User: What is the target, and where does the binder sit?

Reply: It is an ArsR/SmtB family metalloregulator, a transcription factor from Corynebacterium. The site is a largely hydrophobic, mostly helical surface edged by loops. Every structure here is a model, so read each effect on binding as a prediction.

User: The target sequence is MSHSHSAPLTLSEALDLADTWHPVFKLLGDRTRLRLLVALHHGGPSKRTVQELADVTETRVVTASAALNLMADAGIVQAERQGREMRYSLVDPQVHQVLHHIGALHEH

The starting binder, our first baseline, is NKKKSYLGFVDEMSLEELKDSFDFMKYFAEEAAEELEELERNGAPKEEIESARTFLRFTIAMTKFFEEKIKEKIEEEAQQ

The two are predicted to dock like this:
């Protein structure tokens, strides 16, 4: 008996999906990085310094800075100089949608 | 075409690819839930439990994200 797209994945299809999504899970599924992204999302349009983000996530500044730079290189956040400070904002609209669903999980 | 964001490639997926990704996300959410339950049952360190809970929340969010993308694609294709 065969099924269309609701059928179980073949091994080849599963391997292709793993190759596609594994790097995304490694980057976005990390607890420190995800907590930083949640903090950016919760702040709305406000841009945040590394120190502010480190403080609210209880993360060491060096760790937070490294995580933010990694996500900026990936195009998830944007670093912007504002006076003497570097400030970060969330810029990937798809990641923004994912973070919205994380927030909705707490409403019940 | 347009500039791609980190997850912008999702906008280029066919309905079939979206459904396959959705099924993949559901599978990982189920695995993440089982992992969290086992860690809690075994009294694992708090940090391990919190990391597993975070990963579970992420996989559920991804599942919902793809559910919405599938609905959008179906509506788009229905306008032929």

Binder loop residue L7 rests against target V24, Q94 and V95, and its backbone hydrogen-bonds to target D92. What does L7V do?

Reply: The predicted loss is large, with no reliable placement of the binder. Valine is shorter and branches near the backbone, so it may fill leucine's space poorly.

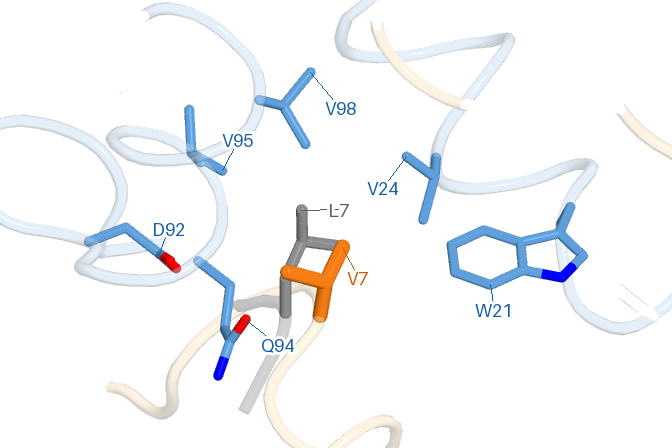
L7V near target V24, Q94 and V95, with the old side chain gray, the new one orange and target residues blue. Dashes in these pictures mark polar contacts in a single prediction; the text goes by what most predictions agree on, which may be fewer bonds.

User: Binder T54, in the third helix, contacts target R31 and L34. How does T54A fare?

Reply: The modelled interface improves, and this candidate becomes the baseline. A54 keeps only the R31 contact. Alanine favors helices more than threonine does, which may outweigh the missing contact.

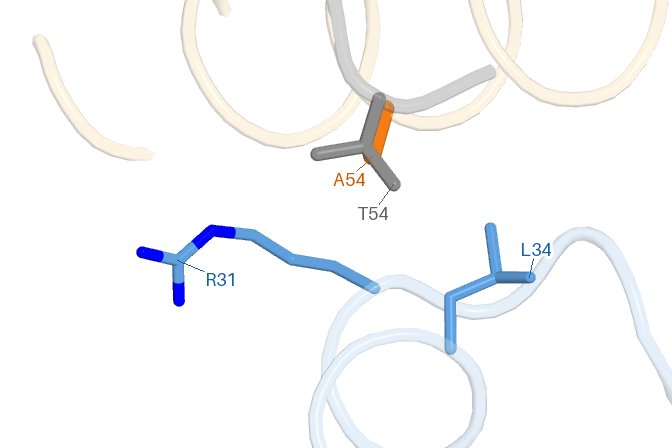
T54A beside target R31 and L34.

User: Binder L7 now also meets target W21, as does binder F66. What about L7T with F66H?

Reply: The modelled interface deteriorates sharply, leaving no dependable pose. Both changes put polar groups against a hydrophobic surface, a plausible cost, though their shares cannot be separated.

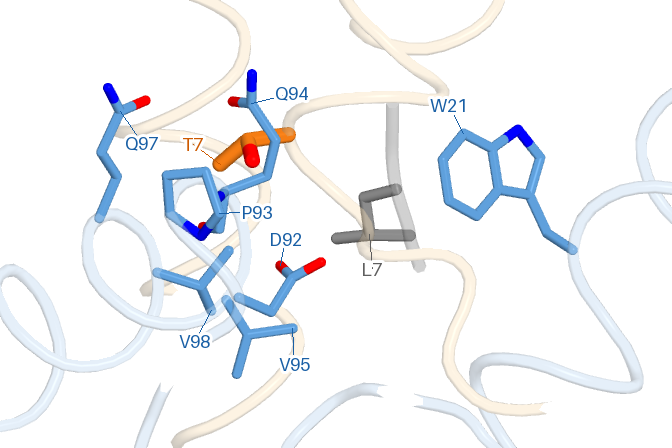
L7T overlaid on the earlier pose, near target W21, Q94 and V95.

User: Binder Y6 touches target V24, L27, L28, A74 and I76, with a backbone hydrogen bond to D92. Binder F24 covers target L17, A18, W21 and F25. What follows from Y6I with F24K?

Reply: A large predicted loss, and the binder's position becomes uncertain. Two broad rings disappear, and lysine brings charge to a nonpolar patch. Either change could be responsible.

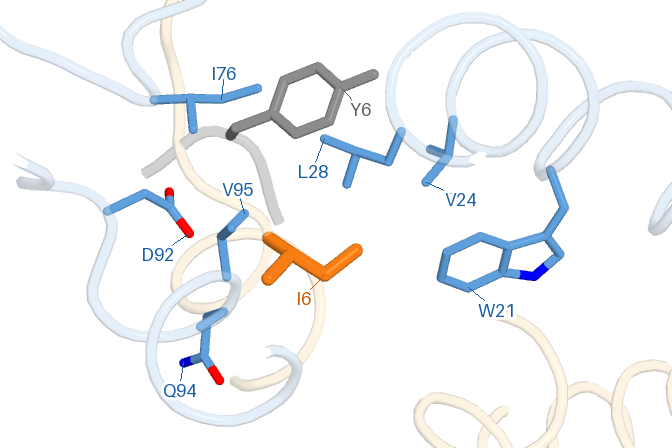
Y6I on the earlier pose, with target V24, L28 and I76.

User: Binder S21, in the second helix, only grazes target L17 and W21 in this baseline. And S21D?

Reply: No convincing complex forms, a heavy predicted loss. Even a lightly touching position can matter: aspartate probably sits too close to these hydrophobic residues to keep its charge in water.

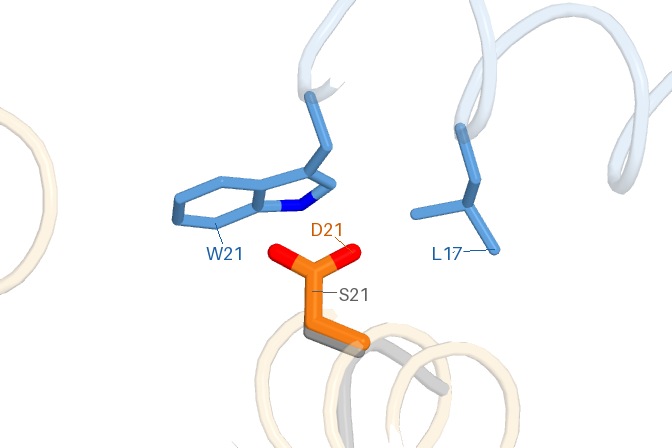
S21D placed on the earlier pose, beside target L17 and W21.

User: Binder F55 lies on target F25 and G29, while binder K69 hydrogen-bonds to target Q94. What happens with F55R and K69E?

Reply: The modelled interface deteriorates. R55 merely brushes target G29, E69 hardly reaches target Q97, and binder F24 loses target F25. Reduced aromatic packing and the missing hydrogen bond may both contribute.

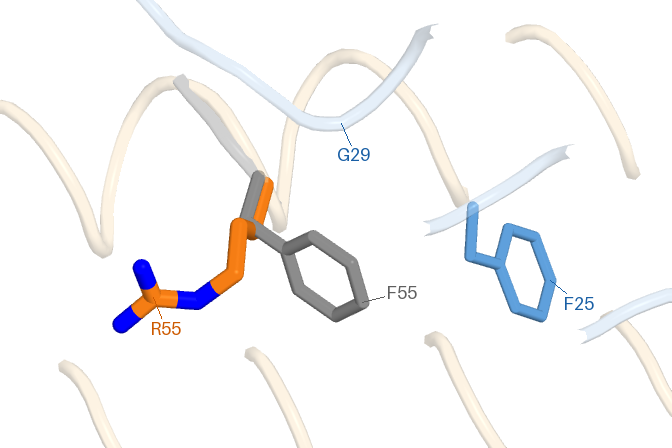
F55R with target F25 and G29.

User: Binder A61 tucks against target H101 and I102. Suppose A61F comes with K69Q, at the lysine bonded to target Q94?

Reply: That brings a severe predicted loss, with no trustworthy pose. A ring may be too bulky where the helices approach so closely, although K69Q could contribute too.

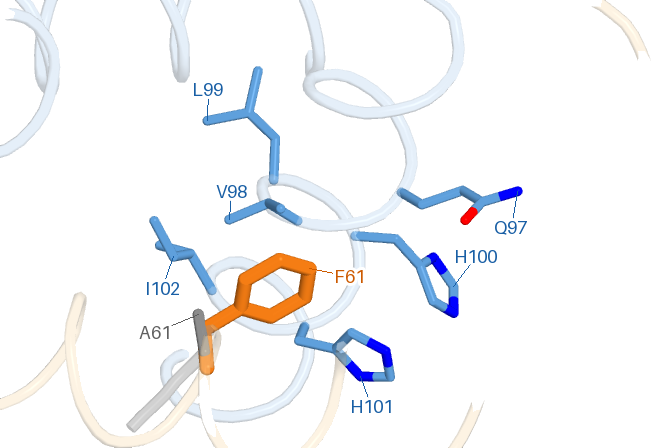
A61F laid onto the earlier pose, near target V98, H101 and I102.

User: Binder F28, in the second helix, touches target F25. What does F28A give?

Reply: A large predicted gain, making it the new baseline alongside T54A. A28 still touches target F25, while binder V10 loses its contact with target W21. The contacts do not explain the gain; perhaps removing the ring relieves crowding.

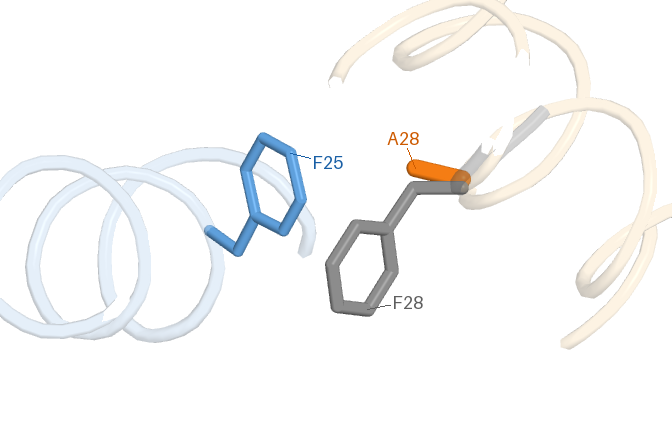
F28A next to target F25.

User: Binder D23 has no consistent target partner, whereas binder F58 nestles among target F25, L28, G29, L34 and V98. How do D23E and F58N fare together?

Reply: The modelled interface deteriorates greatly, and the binder finds no clear position. Small, polar asparagine seems a poor filler for that hydrophobic pocket, but D23E is not ruled out.

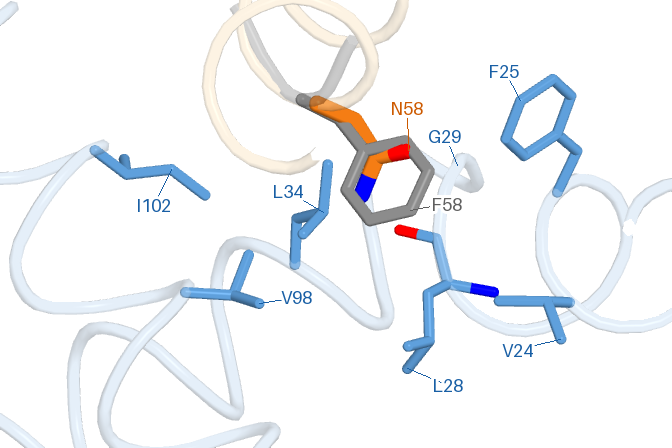
F58N on the earlier pose, among target F25, L28, L34 and V98.

User: Binder E68 hydrogen-bonds to target H101. What about E68G?

Reply: The prediction is essentially unchanged, and the baseline stays. G68 makes no lasting target contact, which suggests that this hydrogen bond contributes little.

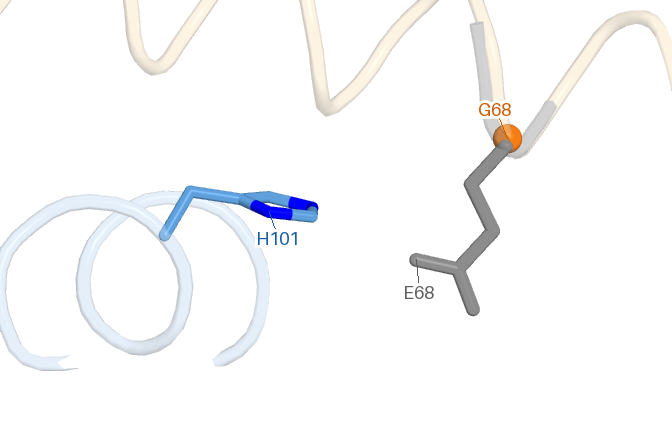
E68G near target H101.

User: Binder L7 sits against target V24, Q94 and V95, its backbone bonded to D92. What does L7G do?

Reply: The predicted loss is steep, with no settled pose. Glycine removes the side chain and loosens the loop. Together with the valine result, this suggests the position needs leucine's reach and shape.

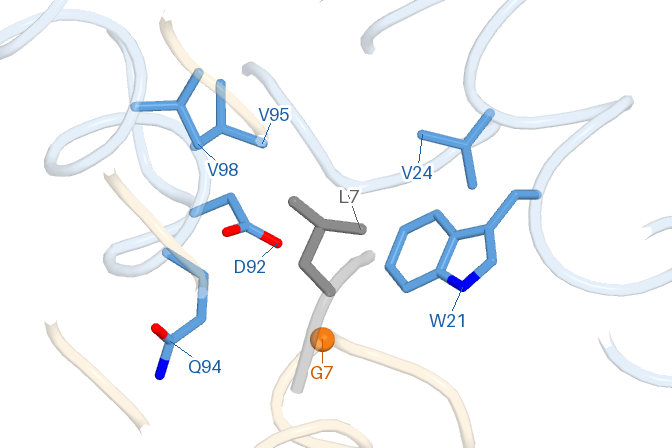
L7G overlaid on the earlier pose, with target V24, D92 and V95.

User: Binder V10 skims target W21, and binder E50 packs against target R31, forming a salt bridge. What of V10L with E50A?

Reply: The modelled interface deteriorates badly, and the docking is unreliable. Alanine cannot make the salt bridge, and leucine may crowd its surroundings; the pair does not tell us which matters.

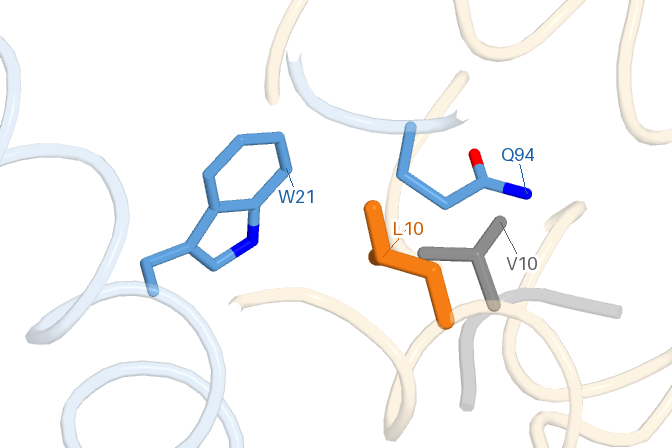
V10L on the earlier pose, near target W21 and Q94.

User: Binder S5 hydrogen-bonds to target D92. What if S5N accompanies F58R, in the pocket by target L28, L34 and V98?

Reply: A major predicted loss results, without a credible pose. Burying arginine's charge among nonpolar residues is the likelier cause, though S5N is not tested alone.

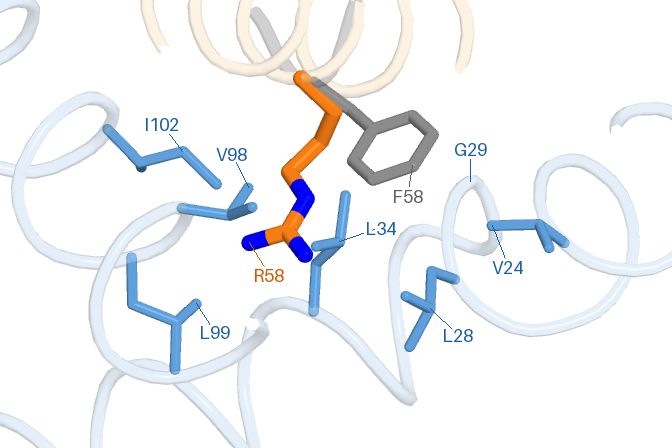
F58R set on the earlier pose, among target L28, L34 and V98.

User: Binder F65 contacts target Q94, Q97 and V98. How does F65L fare with S5H, at the serine bonded to target D92?

Reply: The modelled interface improves, and both changes join the baseline. Binder H5 lies against target D92 and P93, while binder L65 keeps only V98. Binder R57 gains packing on target L105 and binder A61 on target V98, though binder K69 loses a hydrogen bond to target Q97. The third helix may seat more snugly, but neither change can take the credit alone.

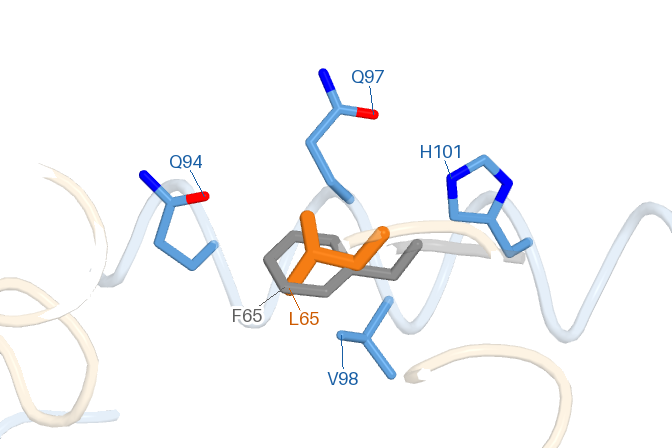
F65L beside target Q94, Q97 and V98.

User: Binder H5 rests on target D92 and P93, and binder F58 still spans target F25, L28, G29, L34 and V98. What about H5I with F58L?

Reply: The predicted loss is large. I5 retains only target D92, and L58 only target L28. Binder T59 picks up target F25, but binder F24 loses it, and binder A54 loses target R31. Leucine apparently underfills the pocket, although H5I may share the blame.

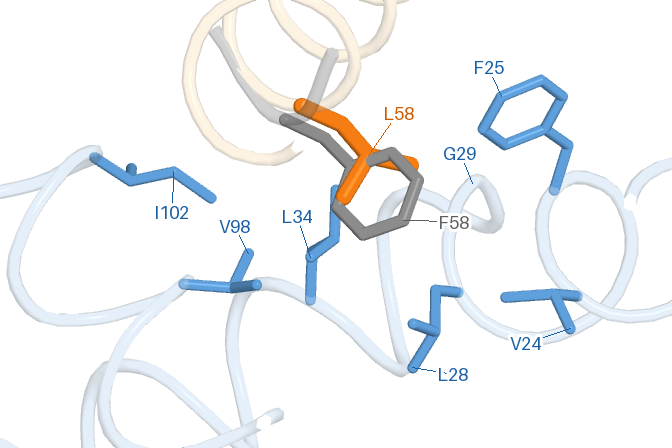
F58L with target F25, L28, L34 and V98.

User: Binder F9 leans on target T20 and W21, while binder E34 has no regular target contact. What do F9Y and E34P do?

Reply: The modelled interface deteriorates drastically, leaving the pose unresolved. Proline probably disrupts the binder's second helix, so the tyrosine hydroxyl cannot be judged separately.

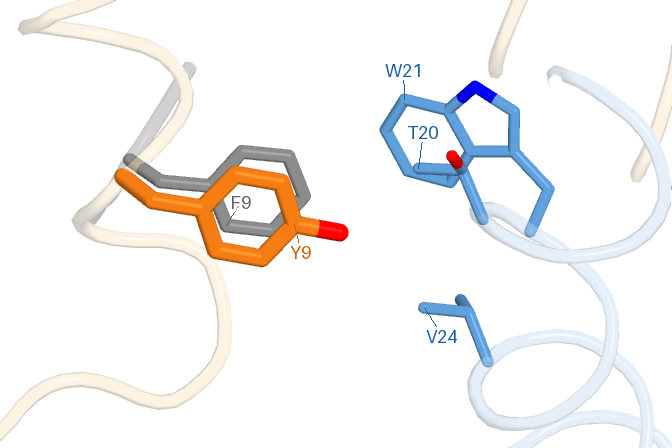
F9Y laid onto the earlier pose, near target T20 and W21.

User: Which design comes out best, and what does this target want?

Reply: The best carries S5H, F28A, T54A and F65L, a large predicted gain over the start, with a confidently modelled interface.

Its sequence is NKKKHYLGFVDEMSLEELKDSFDFMKYAAEEAAEELEELERNGAPKEEIESARAFLRFTIAMTKLFEEKIKEKIEEEAQQ

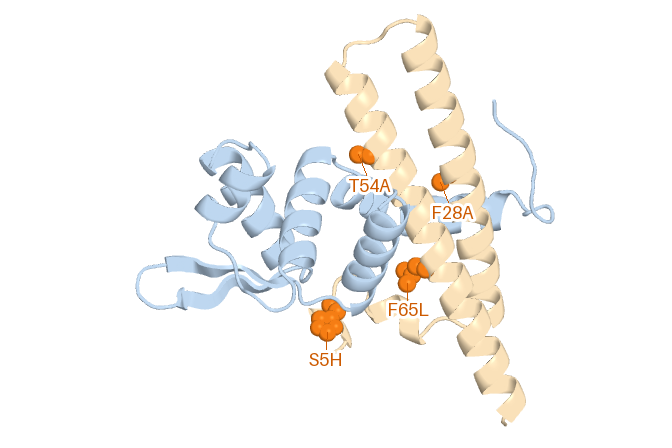
The whole final complex, target pale blue and binder pale orange, with side chains that differ from the start as orange spheres.

The predictions favor a hydrophobic interface with carefully sized side chains. In the binder's loop, keep leucine at 7 against target V24 and V95, and the backbone bonds to target D92. Binder Y6, F24, F55 and F58 provide aromatic packing, with F58 filling the pocket by target L28, L34 and V98, though the evidence for these rings comes from paired changes.

Smaller residues suit other binder positions: alanine is favored at 28 and 54, and probably at 61. Binder H5 and L65 are favored as a pair. The salt bridge from binder E50 to target R31 may be worth keeping, while binder E68's hydrogen bond appears dispensable. The models argue against shortening binder L7 or putting aspartate at 21 and, less directly, against polar or charged groups on the hydrophobic face and proline within a helix.